Scientist: The target is the Phytophthora RxLR effector PexRD54 WY domain-containing protein: MAEKVEDAYHNYWLDIKMEPKTAFRSLHLDESGEKLLADPKFNTWVQYLKTFIDRYPNEKTTVIDGLRDNYHDIALLRMFSAAKNDPSTEKLATDLQSALILKWQDAKKTPEELKRVFVGVPTSGEIIDRYDKLISATRATL
The starting nanobody, numbered sequentially along its chain, is: QVQLVESGGGLVQVGGSLRLSCVVSGSDFRNAFLGWYRQAPGKRREMVADIYLGSLTSYAGSVKGRFTISRDNAKKTSYLQMNNVKPEDTGVYYCRLTNGRSYWGQGTQVTVSS

Colleague: All structures and binding outcomes here are predictions, and no experiment supports them.

Scientist: What happens in the first round, with Asp50Leu in the nanobody's CDR2?

Colleague: Predicted binding is reduced. Asp50 forms a salt bridge with target Lys50, which leucine cannot make. The variant has no reliable pose, so losing that charge pair is only a plausible explanation. The starting sequence remains the working design.

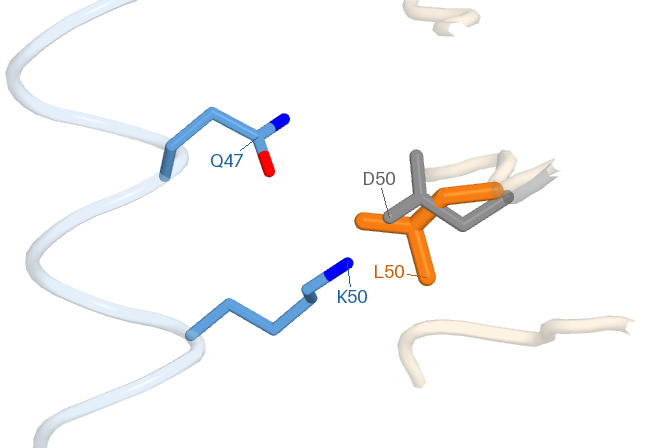
Asp50Leu is overlaid on the earlier pose near target Gln47 and Lys50, with the old side chain gray, the new one orange and target residues blue. Dashes in these pictures mark polar contacts in a single prediction; the description keeps to bonds found in a majority of the models.

Scientist: And Arg30Phe, in CDR1?

Colleague: Predicted affinity increases. Arginine rests against target Leu102, while phenylalanine also reaches Ser98 and Ala99, and nanobody Phe33 gains contact with target Val63. An aromatic ring probably suits this largely nonpolar stretch of helix better than a flexible, charged chain. Phe30 joins the working design.

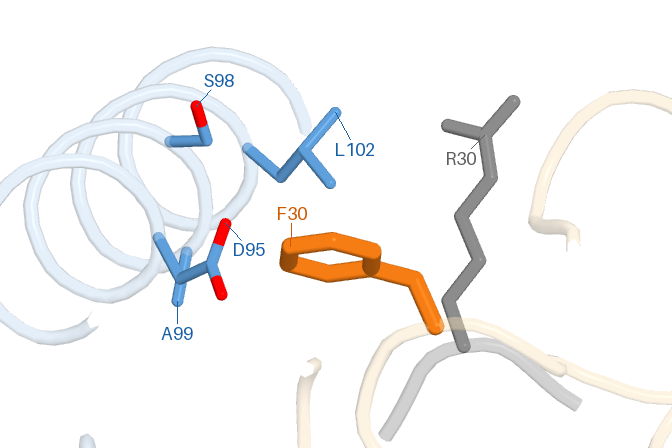
Arg30Phe is shown with target Asp95, Ser98, Ala99 and Leu102.

Scientist: What about Ser58Pro, in CDR2?

Colleague: It is far less likely to bind, by the model, so Ser58 stays. Serine hydrogen-bonds to target Gln47. Proline removes the hydroxyl and constrains the backbone, and either could matter, but the variant's placement is too uncertain to tell.

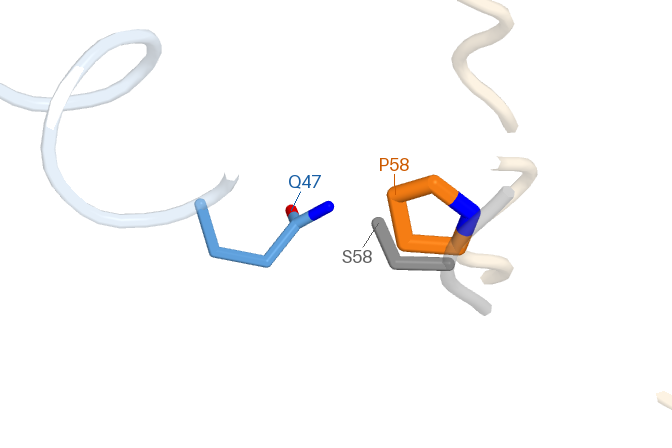
Ser58Pro is shown beside target Gln47.

Scientist: How does Asn31Asp fare in CDR1?

Colleague: Predicted affinity decreases, and the change is set aside. Asn31 only grazes target Thr62, Ile64 and Ala99. A charge may be costly beside those mostly nonpolar residues unless it finds hydrogen-bond partners, though there is no dependable pose to check.

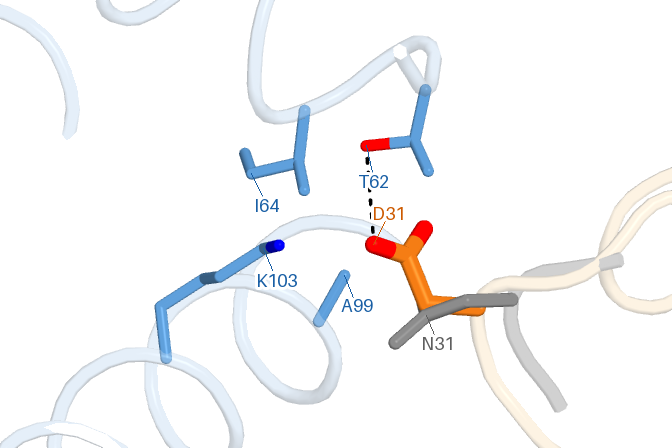
Asn31Asp appears with target Thr62, Ile64, Ala99 and Lys103.

Scientist: What do Ser55Gly and Leu56Ile do together in CDR2?

Colleague: They are predicted to destabilize the complex, so the pair is dropped. Ser55 lightly contacts target Lys91, Leu92 and Asp95, while Leu56 sits against target Val46 and Leu92. Glycine adds flexibility and isoleucine branches nearer the backbone, but the variant cannot be placed reliably, and neither change can be blamed alone.

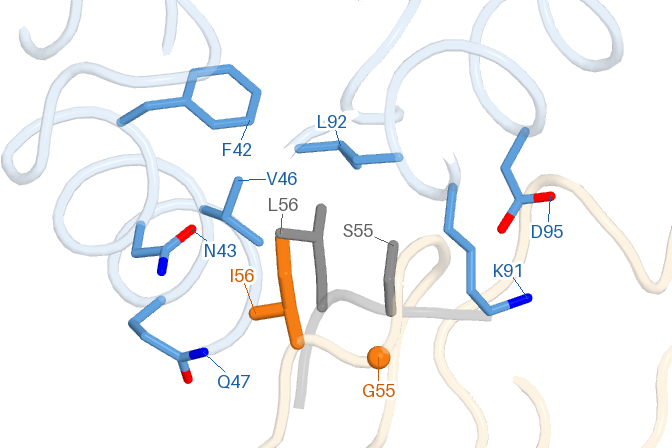
Ser55Gly and Leu56Ile are shown near target Val46, Lys91, Leu92 and Asp95.

Scientist: And Asp50Glu?

Colleague: Predicted binding is reduced, so Asp50 remains. Aspartate both lies against target Lys50 and pairs with its charge. Glutamate keeps the charge but yields no convincing pose, which suggests that side-chain length matters too.

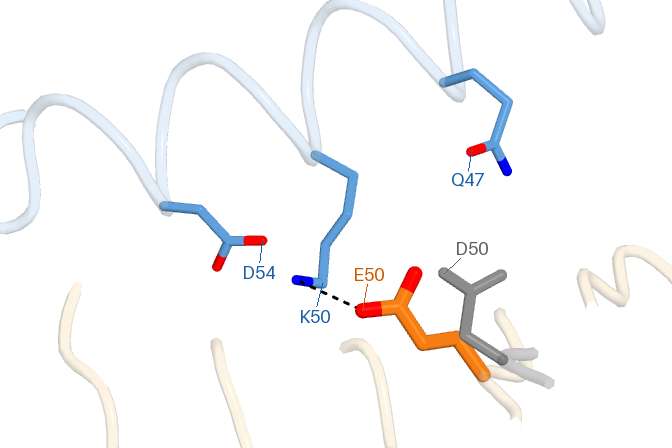
Asp50Glu appears with target Gln47, Lys50 and Asp54.

Scientist: What comes of Leu56His?

Colleague: Predicted affinity decreases sharply, and Leu56 is retained. Leucine makes a hydrophobic match with target Val46 and Leu92. Histidine's polar, rigid ring probably fits that patch poorly, although the model settles on no clear arrangement.

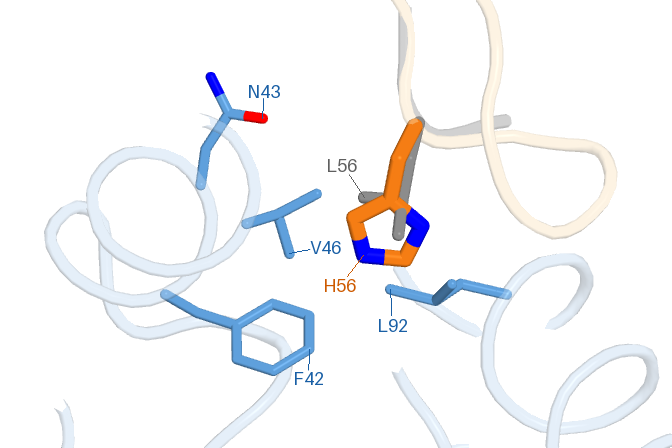
Leu56His is overlaid on the earlier pose near target Phe42, Asn43, Val46 and Leu92.

Scientist: How about Phe33Met, in CDR1?

Colleague: By the model, it is less likely to bind. Phenylalanine spans target Val46, Leu49, Lys50, Ile53 and Val63, whereas methionine keeps only Lys50 and Ile53. New contacts appear elsewhere, including a hydrogen bond from nanobody Tyr37 to target Asp54, but apparently cannot replace the ring's broad coverage. Phe33 stays.

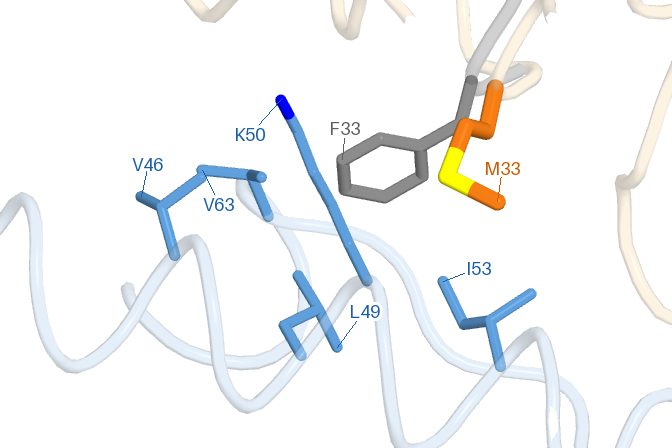
Phe33Met is shown among target Val46, Leu49, Lys50, Ile53 and Val63.

Scientist: And Phe33Tyr at the same position?

Colleague: Predicted binding is reduced, leaving the working design as it is. Tyrosine keeps the ring but adds a hydroxyl, which may be hard to accommodate in that hydrophobic patch. Its own contacts are uncertain, but both rounds fit a preference for a broad, wholly nonpolar side chain.

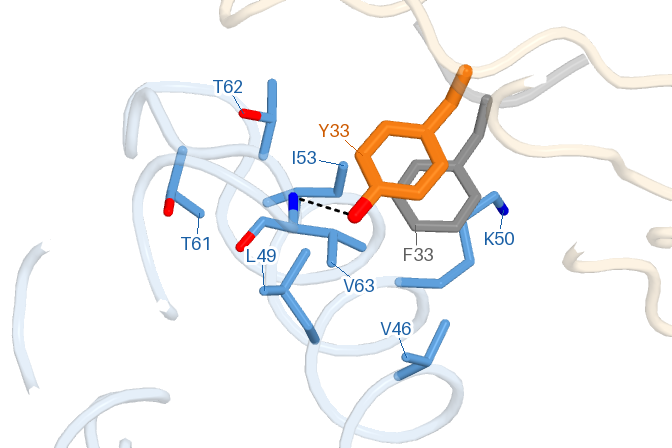
Phe33Tyr appears near target Val46, Leu49, Lys50, Ile53 and Val63.

Scientist: What does Asn31Leu do?

Colleague: It is predicted to destabilize the complex and is not kept. Leucine settles against target Ala99 but gives up asparagine's faint contacts with target Thr62 and Ile64. Its side chain cannot hydrogen-bond to that loop, which may be the drawback.

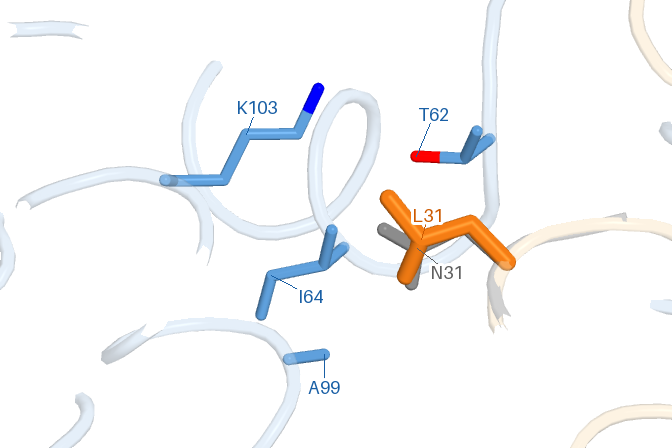
Asn31Leu is shown with target Thr62, Ile64, Ala99 and Lys103.

Scientist: What about Asn31Asp combined with Leu53Ser in CDR2?

Colleague: Predicted binding is improved, and both enter the working design. Where asparagine made only glancing contact, Asp31 hydrogen-bonds to target Thr62 and the backbone of Val63 and Ile64, nestling against these and Ala99. Leu53 lay against target Asp95 and Leu96, while Ser53 contacts target Leu92 and hydrogen-bonds to Asp95.

Elsewhere, nanobody Asp28, Tyr37 and Tyr52 gain contacts with target Leu102, Lys50 and Val46, respectively. The nanobody loses its Asp50 salt bridge and the hydrogen bonds from Gly54 and Ser58. Since Asn31Asp alone lowers predicted affinity, serine may let aspartate find its partners, but no round tests Leu53Ser alone.

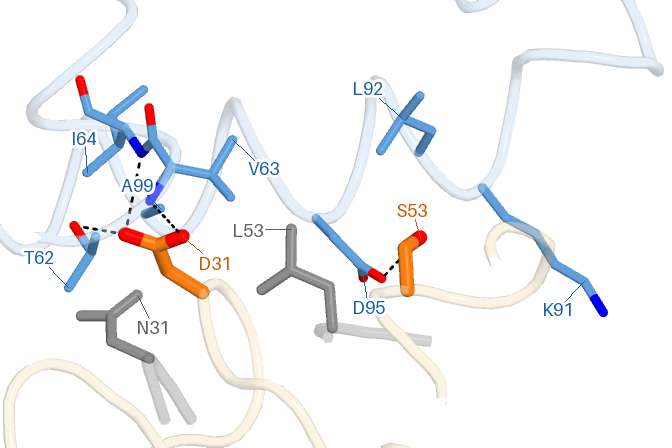
Asn31Asp and Leu53Ser appear with target Thr62, Val63, Ile64, Leu92, Asp95 and Ala99.

Scientist: And Ser55Gly together with Asn99Leu in CDR3?

Colleague: The pair is predicted to stabilize the complex and is carried forward. Position 55 has no persistent target contact before or after. Leu99 rests against target Thr62, which asparagine only brushed, perhaps using threonine's methyl group. Some packing by nanobody Phe30, Asp31 and Tyr52 is lost, and the benefit cannot be assigned to either change alone.

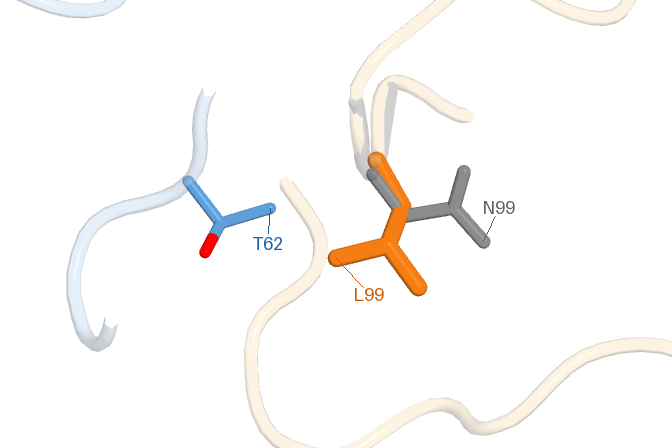
Asn99Leu is shown beside target Thr62.

Scientist: How does Tyr52Lys fare in CDR2?

Colleague: Predicted binding is greatly reduced, so Tyr52 stays. Its ring covers target Val46 and Val63. Lysine would bring a charge to those nonpolar side chains, a likely mismatch, though no trustworthy pose confirms it.

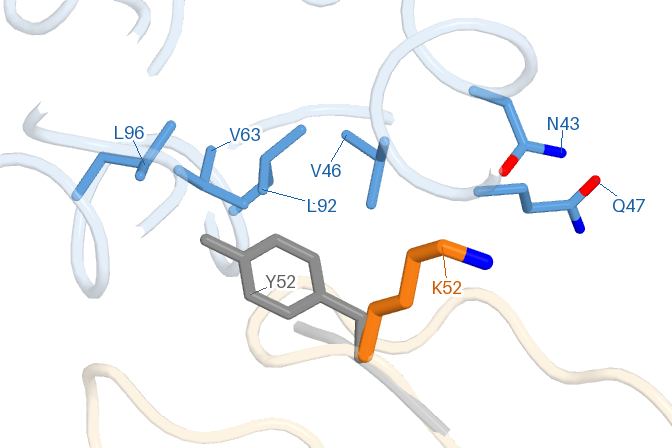
Tyr52Lys is overlaid on the earlier pose near target Val46, Val63, Leu92 and Leu96.

Scientist: What about Arg96Ser, in CDR3?

Colleague: Predicted affinity increases, and Ser96 is adopted. Arginine forms a salt bridge with target Asp54 but also sits near the positive target Lys50. Serine makes no lasting contact, so relief of repulsion or crowding may explain the gain. Nanobody Tyr37 now hydrogen-bonds to target Asp54, nanobody Thr98 meets target Lys50, and the backbones of nanobody Gly100 and target Thr61 form a hydrogen bond. One from nanobody Asn73 to target Asp95 is lost.

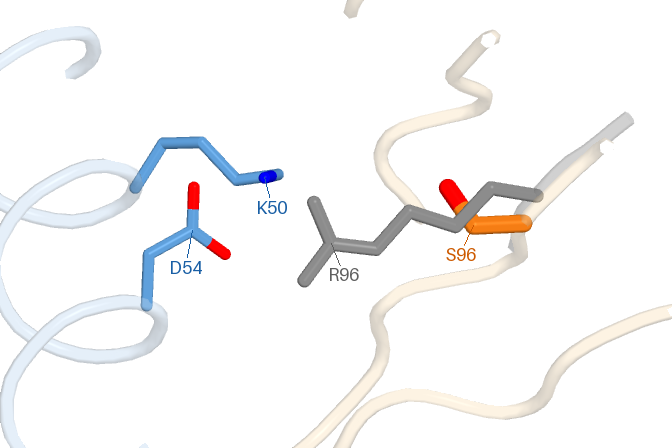
Arg96Ser appears with target Lys50 and Asp54.

Scientist: And Asp31Glu with Ser58Val?

Colleague: That variant is much less likely to bind, by the model, and neither change is kept. Glu31 retains the hydrogen bond to target Ile64's backbone but loses the one to Thr62 and the contact with Val63. Val58 touches target Gln47 but cannot make the hydrogen bond that Ser58 has by now regained. The nanobody's Gly100 backbone bond also disappears. These losses probably outweigh some new packing elsewhere, though the two changes cannot be separated.

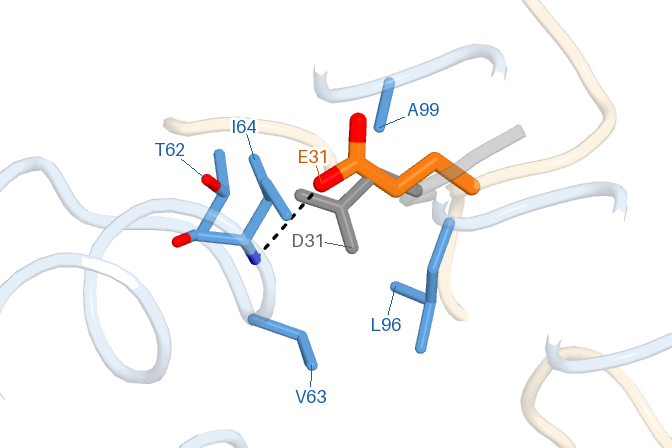
Asp31Glu is shown with target Thr62, Val63, Ile64, Leu96 and Ala99.

Scientist: Which design comes out best overall?

Colleague: The one carrying Arg30Phe, Asn31Asp, Leu53Ser, Ser55Gly, Arg96Ser and Asn99Leu. Its predicted binding is greatly improved over the start, and its interface is modelled with confidence: QVQLVESGGGLVQVGGSLRLSCVVSGSDFFDAFLGWYRQAPGKRREMVADIYSGGLTSYAGSVKGRFTISRDNAKKTSYLQMNNVKPEDTGVYYCSLTLGRSYWGQGTQVTVSS

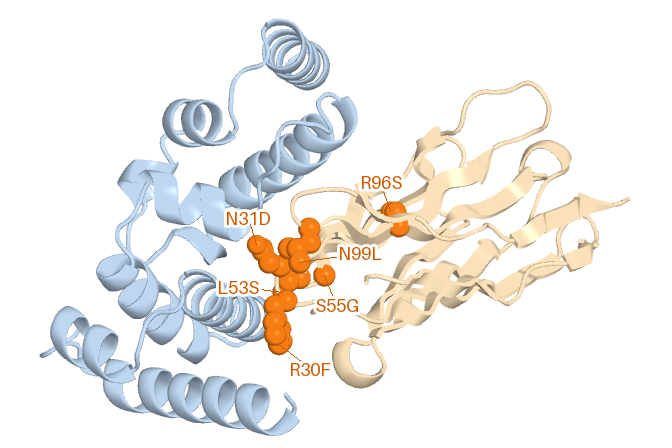
The final complex shows the target in pale blue and the nanobody in pale orange, with changed side chains as orange spheres.

Scientist: So what does this target want from a binder?

Colleague: The predictions favor a hydrophobic center, with nanobody Phe33, Tyr52 and Leu56 around target Val46 and Val63, and nanobody Phe30 against target Leu102. Around it, they favor short hydrogen-bonding side chains: Asp31 at the target's Thr62 loop, paired with Ser53 at target Asp95, and Ser58 at target Gln47. Framework Tyr37 bonds to target Lys50 and Asp54, where a small, neutral residue at nanobody position 96 is preferred to arginine. Leu99, favored together with Gly55, covers target Thr62.

They disfavor charge or added polarity in the hydrophobic center, methionine in place of the Phe33 ring, and proline at nanobody position 58. Even keeping the charge is no guarantee, since both variants that lengthen an aspartate to glutamate have lower predicted affinity.